The target is an HTH lysR-type domain-containing protein from Actinomycetes, and the sequence below may be one domain of it. Proteins of the LysR family are bacterial transcription regulators that grip DNA through a helix-turn-helix domain. Every structure described here was predicted by computer, and every verdict on binding was read from the predicted interface, not from an experiment.

Target sequence: MSLTALRVFRAVAEQGTFTTAAASLGYTQSAVSRQIAAIERVAGAELLERRRDGVRLTAAGRVVMRCAAVVLDEIDATARELSGLPGEAGTVRLG

The binder is a nanobody of 125 residues, numbered here straight along its chain.

Starting binder: QVQLQESGGGLVQPGGSLRLSCAASGLIFSYEGMGWFRQAPGKEREFVAMISSDGDITDYADSVKGRFTISRDNGKNTVYLQMDSLKPEDTAVYYCAAFFPVGGRRPIAEDIDSWGQGTQVTVSS

Predicted structure:
């Protein structure tokens, strides 16, 4: 199970459709679909169900989402902390 | 799993105010959306209000807009429902709920990860 698949899964749930998630991530819809299929294969269950008003989390999807929320938020917080450190090769923000 | 305990219910006259609190225990409170549902006798449980995990997104049932305010304090693992201008039709058992707000949409009962046990609110002269 990759971090990319978890990020795609969270984005689909947050955005509510595969189309809006793909746009937000800069991926194609087929790439999003492949990542969802990959995480569902690892989980052994469908995590998302398509509805007329968008997607819904299945029971298994809610379990995986709780894990994804914790893991990804901690990784993102770490990345933000690292980008705020001074350093000779650090990122310089213009403006 | 998050365990939820509501408080603050009671008897109040029409036009009065109550503040409901929901204390959460569990490792993931700050990562889930929170909401309130209510159930009047003989009716189905209905959506009242929701607030996203970071507090940035709120939504309200039309029947309570402008009268109720949902808020959360993640440092205290608590969600609140401030209820003003109460009406007899607000009489119900109020349930705290935890869920992930898919697409920012209102949850239905099937989307709820955890429910509280409920607190009674009665609006009567």
């Amino acid at each position: 199970m990759s971090l990319t698949a978890l990020r795609v899964f969270r984005a689909v749930a947050e955005q509510g459709t595969f189309t809006t998630a793909a746009a937000s991530l800069g991926y194609t819809q087929s790439a999003v679909s492949r990542q969802i299929a990959a995480i569902e294969r690892v989980a052994g269950a469908e995590l998302l169900e398509r509805r007329r008003d968008g997607v819904r989390l299945t029971a298994a999807g809610r379990v995986v989402m709780r894990c994804a929320a914790v893991v990804l938020d901690e990784i993102d917080a770490t990345a933000r902390e690292l980008s705020g450190l001074p350093g000779e090769a650090g990122t310089v923000r213009l403006g | 799993q998050v365990q939820l305990q509501e408080s603050g219910g009671g008897l109040v006259q029409p036009g009065g105010s109550l503040r409901l609190s929901c204390a959460a225990s569990g490792l993931i409170f700050s990562y889930e959306g929170m909401g309130w549902f209510r159930q009047a006798p003989g009716k189905e449980r209905e959506f009242v209000a929701m607030i996203s995990s970071d507090g940035d997104i709120t939504d309200y049932a039309d029947s309570v807009k402008g009268r109720f305010t949902i808020s959360r304090d993640n440092g205290k693992n608590t969600v609140y429902l401030q209820m003003d201008s109460l009406k007899p039709e607000d009489t119900a058992v109020y349930y705290c709920a935890a869920f992930f707000p898919v697409g920012g949409r209102r949850p239905i009962a099937e989307d709820i990860d955890s429910w509280g046990q409920g607190t009674q609110v009665t609006v009567s002269s």

The site on the target is mostly helical. One helix supplies Arg10, Ala13 and Glu14, with Gln15 and Gly16 at its end. Another stretch runs from Arg62 through Met65, Arg66, Ala69 and Val70 to Asp73 and Asp76, and a strand adds Arg56 and Leu57. The result is a small greasy strip edged by charges of both signs.

The starting binder met it mainly with its third loop, CDR3. Phe100 and Val102 covered nonpolar ground around Ala13 and Leu57, Gly103 shared a backbone-to-backbone hydrogen bond with Ala13, and Asp111 and Asp113 paired with the target's arginines. From CDR1, Tyr31 lay against Ala69, Val70 and Asp73.

The first step combined two edits, Ile28Ser/Gly104Val. In the binder's CDR1, Ile28 only grazed the target's Val70, and in CDR3, Gly104 just reached Glu14. The pair was predicted to bind far worse, so the working design stayed as it was. Neither new residue could be placed reliably against the target, so the contacts can't say which edit did the harm.

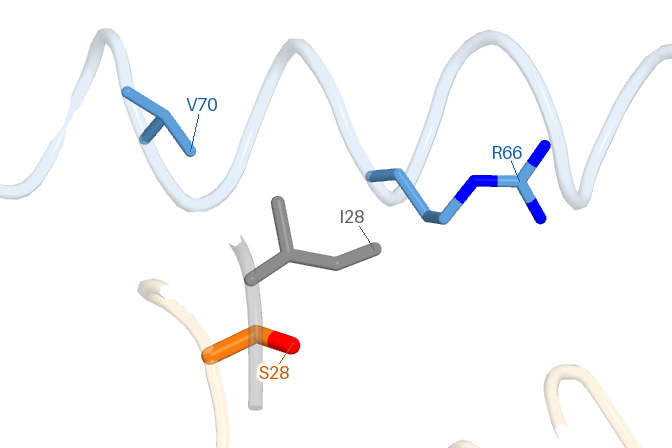
Close-up of Ile28Ser near the target's Arg66 and Val70, with the old side chain in gray, the new one in orange and the target's residues in blue. Each close-up shows one of several predicted models, with close polar atoms joined by dashes; the description keeps to bonds found in a majority of the models.

The next step changed position 28 alone: Ile28Pro, replacing the isoleucine that skimmed Val70. Predicted affinity increased, and the edit was carried forward. Pro28 rested against both Arg66 and Val70, while Tyr31 gained a hydrogen bond to Asp73. The backbone bond to Arg62 passed from Glu110 to Asp111. Proline is compact and nonpolar, which probably suits the greasy surface at Val70.

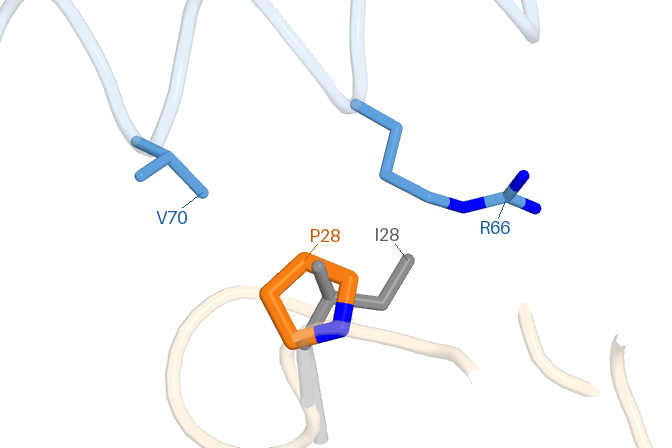
Close-up of Ile28Pro beside the target's Arg66 and Val70.

Pro101Tyr came next, in CDR3, where the proline made slight contact with Ala13. The predicted effect was strongly negative, and the edit was dropped. Tyr101 had no dependable position in the model, which leaves the reason open.

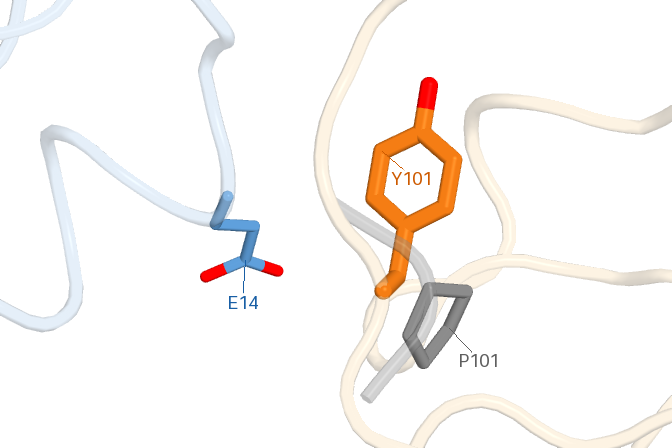
Close-up of Pro101Tyr near the target's Glu14.

Gly103Leu tested the CDR3 glycine whose backbone was hydrogen-bonded to the backbone of Ala13. This was expected to hurt binding badly, and the working design was kept. The leucine could not be placed with confidence. Glycine has no side chain, so the likeliest trouble is the added bulk where the two chains run close together.

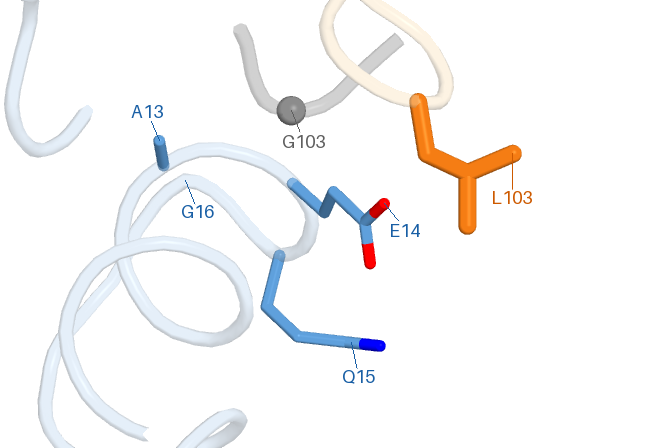
Close-up of Gly103Leu and the target's Ala13, Glu14, Gln15 and Gly16.

In Asp111Trp, the edited aspartate had formed a salt bridge with the target's Arg56 and a hydrogen bond from its own backbone to Arg62. The model foresaw a large loss of affinity, and the edit was rejected. No reliable contacts remained for Trp111. Tryptophan carries no negative charge to offer Arg56, which may be part of the cause.

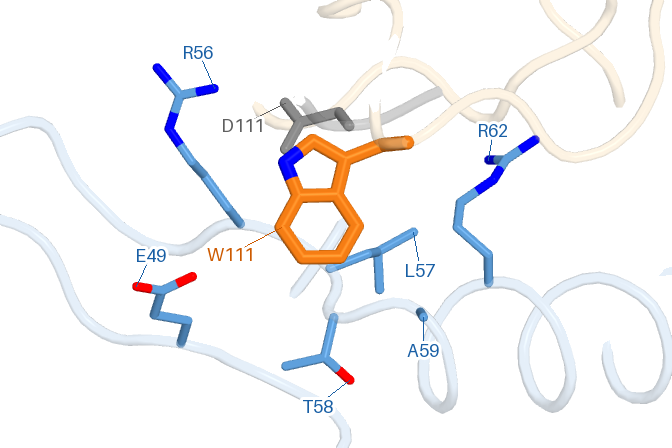
Close-up of Asp111Trp with the target's Arg56, Leu57, Arg62 and their neighbors.

The following step paired Pro101Tyr/Asp113Glu. Pro101 still only skimmed Ala13, while Asp113, near the end of CDR3, lay against Arg62 and formed a salt bridge with it. Together they were predicted to bind worse, and neither was kept. Tyr101 settled against Glu14, and Glu113 paired with Arg66 instead of Arg62. In CDR1, Pro28 moved off Arg66 toward Ala69 and Asp73, and Tyr31 gave up Val70 and its bond to Asp73 for contact with Arg10. The contacts don't show which edit was to blame.

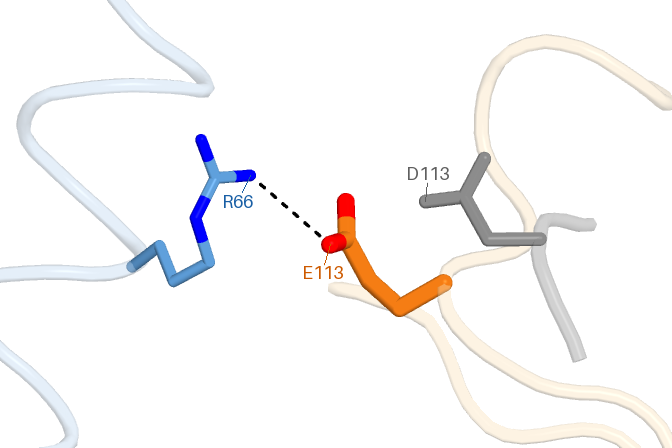
Close-up of Asp113Glu near the target's Arg66, with the old binder laid onto the new pose.

Glu32Tyr/Asp113Glu came next. Glu32, in CDR1, had a salt bridge with the target's Arg66, and Asp113 had its contacts with Arg62. The pair brought a predicted gain and became part of the working design. The whole pose shifted. Tyr32 hovered at the margin of Arg66 and Ala69, while Glu113 formed salt bridges with both Arg62 and Arg66. Pro28 again left Arg66 for Ala69 and Asp73, and Tyr31 exchanged its Val70 and Asp73 contacts for a backbone hydrogen bond to Arg10. Glutamate keeps the negative charge those arginines favor, but the gain belongs to the pair, since neither edit was tried alone.

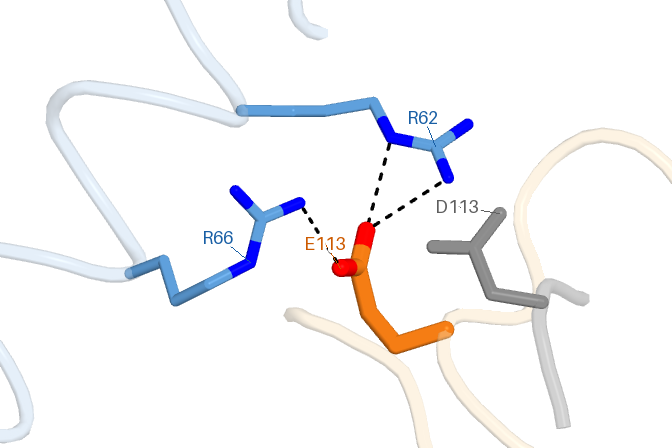
Close-up of Asp113Glu with the target's Arg62 and Arg66, the old binder laid onto the new pose.

Ile108Asp addressed a CDR3 residue that lightly brushed Arg56. Predicted affinity hardly moved, and the edit was not adopted. Asp108 did form a salt bridge with Arg56. Burying charges means stripping water from them, a cost that may have cancelled the benefit.

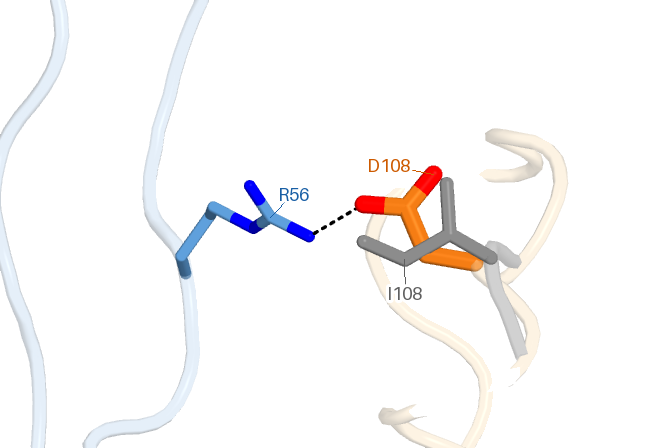
Close-up of Ile108Asp beside the target's Arg56.

The next step joined Phe100Leu/Gly103Arg. Phe100 covered Leu57, Met65 and Arg66, and Gly103 shared backbone hydrogen bonds with Ala13 and Glu14. The combined effect was predicted to be negative, so the working design was unchanged. Leu100 touched Arg62, Met65 and Arg66 but not Leu57. Arg103 lay along Gly16, Asp53, Gly54 and Val55, and its side chain bonded to the backbone of Asp53. Against that, the glycine's backbone bonds were gone, as were Glu110's bond to Arg62 and Glu113's salt bridge with the same arginine. Those losses may have outweighed the new contacts, though the two edits can't be separated here.

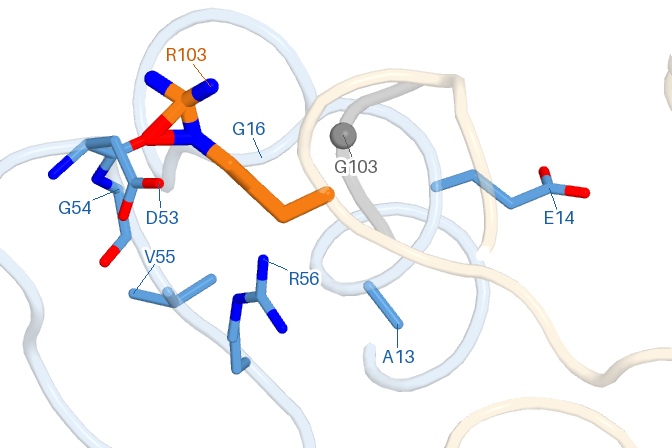
Close-up of Gly103Arg with the target's Ala13, Glu14, Gly16 and the stretch from Asp53 to Arg56.

Asp54Ser lay in CDR2, at a residue with no steady contact with the target. The edit was predicted to help, and it joined the working design. Ser54 made no steady contact either. The differences were elsewhere: Phe100 now reached Arg62, and Pro101 lay against Ala13 and Glu14, while Val102 drew away from Val55 and Leu57 and Gly103 lost its bond to Glu14. Any benefit must be indirect, and the contacts don't explain it.

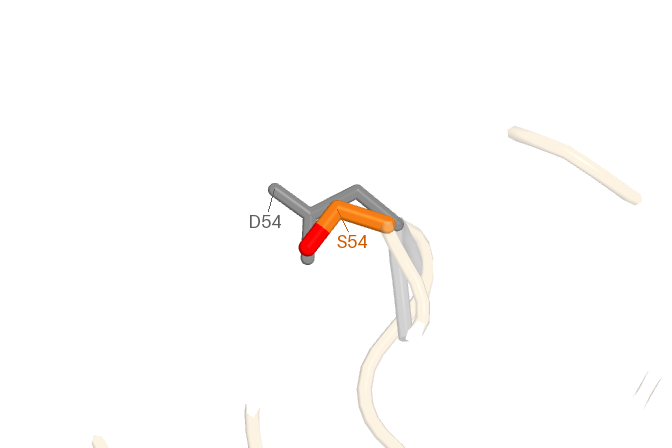
Close-up of Asp54Ser, where no target residue is close enough to be drawn.

Pro28Tyr returned to CDR1, where the proline now lay against Ala69, Val70 and Asp73. It was predicted to bind far worse and was discarded. Tyr28 touched the same three residues, so the contacts alone don't account for the drop. Tyrosine is much larger than proline, and crowding is a reasonable guess.

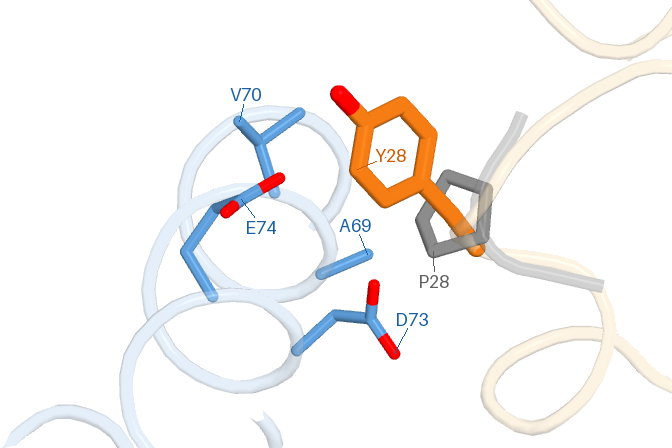
Close-up of Pro28Tyr with the target's Ala69, Val70, Asp73 and Glu74.

Pro101Tyr was then tried alone in the updated design, where Pro101 rested against Ala13, Glu14 and Met65. This time the predicted change was negligible, and the proline stayed. Tyr101 kept only Glu14. Val102 regained Val55 and Leu57, and Gly103 its bond to Glu14, but Ser53 lost a hydrogen bond to Arg10, and Phe100 lost Leu57 and Arg62. Gains and losses may have balanced. The same edit had looked far more harmful earlier, so its effect seems to depend on the rest of the binder.

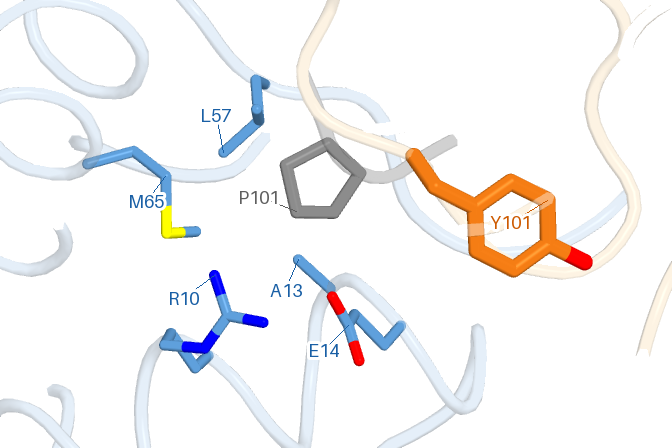
Close-up of Pro101Tyr with the target's Arg10, Ala13, Glu14, Leu57 and Met65.

Tyr31Phe/Val102Trp changed two loops at once. Tyr31 was busy: it lay against Arg10, Ala69, Leu72 and Asp73, with a backbone hydrogen bond to Arg10 and another bond to Asp76. Val102 merely skirted Ala13. A large predicted loss followed, and both edits were dropped. Phe31 kept the packing but neither hydrogen bond, and Trp102 landed on Arg56. Ser53 also lost its bond to Arg10. Phenylalanine lacks tyrosine's hydroxyl, which could explain the missing bond to Asp76, but the tryptophan may share the blame.

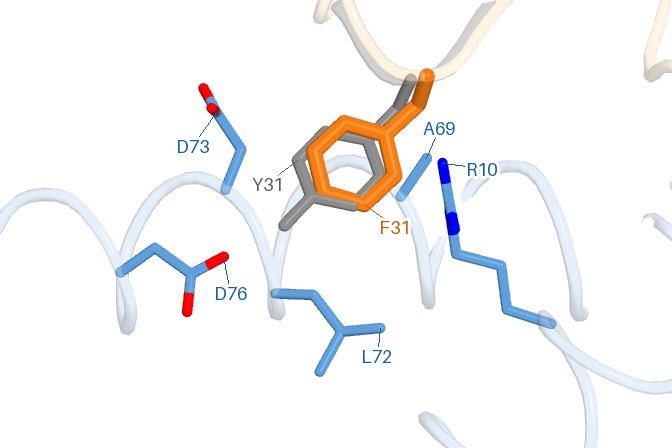
Close-up of Tyr31Phe with the target's Arg10, Ala69, Leu72, Asp73 and Asp76.

Gly103Asp went back to the glycine bonded to Ala13's backbone. Predicted affinity decreased sharply, and the glycine was retained. Asp103 actually kept that bond, added one to Glu14's backbone and touched Gly16. Asp111 and Glu113 also gained salt bridges with Arg56 and Arg62, while Phe100 lost Arg62 and Pro101 lost Ala13 and Glu14. One plausible cost is the new negative charge close to Glu14.

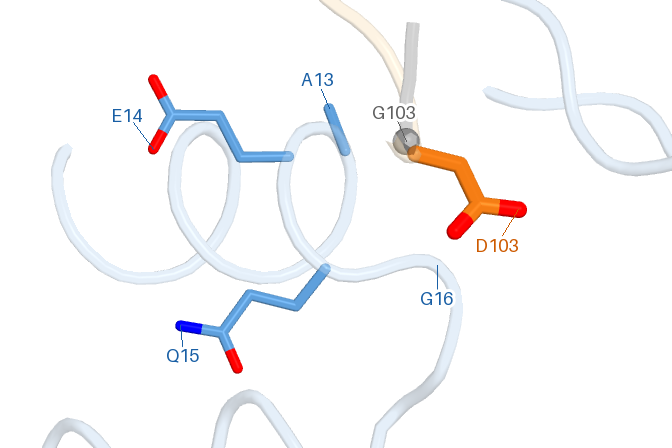
Close-up of Gly103Asp with the target's Ala13, Glu14, Gln15 and Gly16.

Gly103Asn/Glu113Lys altered the same glycine along with Glu113, which held a salt bridge with Arg66. The pair was expected to hurt severely, and the working design remained in place. Neither new side chain had a trustworthy position. Lysine would put a positive charge among arginines, a likely source of repulsion, though the asparagine could also have contributed.

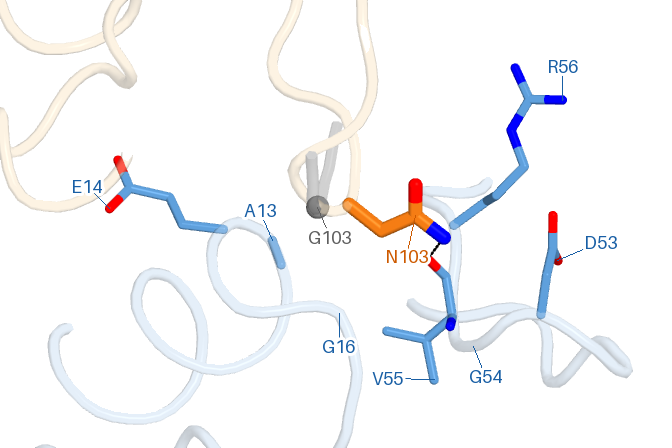
Close-up of Gly103Asn with the target's Ala13, Glu14, Gly16 and the stretch from Asp53 to Arg56.

Glu110Tyr replaced a CDR3 residue whose backbone was hydrogen-bonded to Arg62. The predicted effect was close to neutral, and the edit was not taken up. Tyr110 lay against Arg56 and Arg62, with side-chain hydrogen bonds to Arg62 and to the backbone of Leu57 and Ala59. Arg105 turned from Arg56 to a salt bridge with Asp53. Why so many new contacts brought no predicted gain isn't clear from the model.

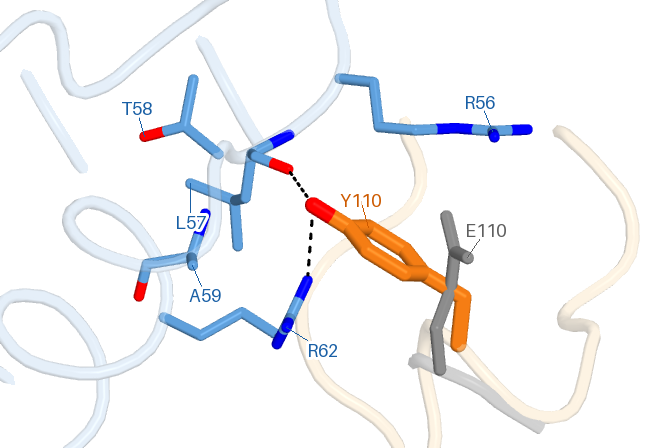
Close-up of Glu110Tyr with the target's Arg56, Leu57, Thr58, Ala59 and Arg62.

Phe100Leu, now on its own, changed a residue lying against Leu57, Arg62, Met65 and Arg66. The design was predicted to bind about as well as before, and the phenylalanine stayed. Leu100 gave up only Leu57, though Glu110's backbone bond to Arg62 also disappeared and Tyr31 newly touched Asp76. Leucine is smaller but still nonpolar, which probably explains why so little changed.

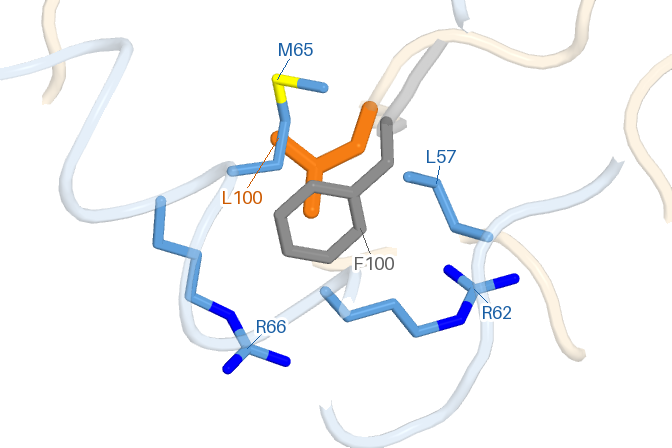
Close-up of Phe100Leu with the target's Leu57, Arg62, Met65 and Arg66.

The best design of the run therefore carried Ile28Pro, Glu32Tyr, Asp54Ser and Asp113Glu, and it was predicted to bind far better than the starting binder.

Best design: QVQLQESGGGLVQPGGSLRLSCAASGLPFSYYGMGWFRQAPGKEREFVAMISSSGDITDYADSVKGRFTISRDNGKNTVYLQMDSLKPEDTAVYYCAAFFPVGGRRPIAEDIESWGQGTQVTVSS

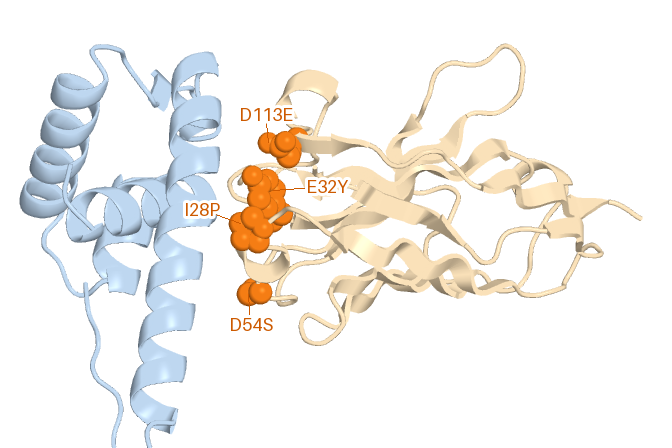
The whole complex, with the target in pale blue, the binder in pale orange and the side chains that differ from the start as orange spheres.

What does this target want from a binder? Around Ala69, Val70 and Asp73, the predictions favor a compact nonpolar residue at position 28: proline did better than isoleucine, and tyrosine far worse. Beside it, Tyr31 combines an aromatic face with hydrogen bonds to Arg10 and Asp76 and looks worth keeping, although its only replacement was tested alongside another edit.

In CDR3, position 103 favors glycine. Leucine and aspartate each looked far worse alone, and arginine and asparagine fared poorly in pairs. Position 100 needs a nonpolar side chain over Met65 and the neighboring arginines, and either phenylalanine or leucine serves. Position 101 accepts proline more dependably than tyrosine.

The target's arginines call for acidic partners. Asp111 did not tolerate tryptophan, and position 113 appears to suit an acid facing Arg62 and Arg66, while lysine there came with a large predicted loss. Extra contacts at 108 and 110 added nothing in the predictions. What to avoid, then, is bulk at 28 or 103, negative charge next to Glu14, and positive charge facing the arginines. Arg105, which sits close to Arg56 in the best design, is a like-charge neighbor that was never edited. Asp54Ser is a reminder that a residue without direct contacts can still matter to the prediction.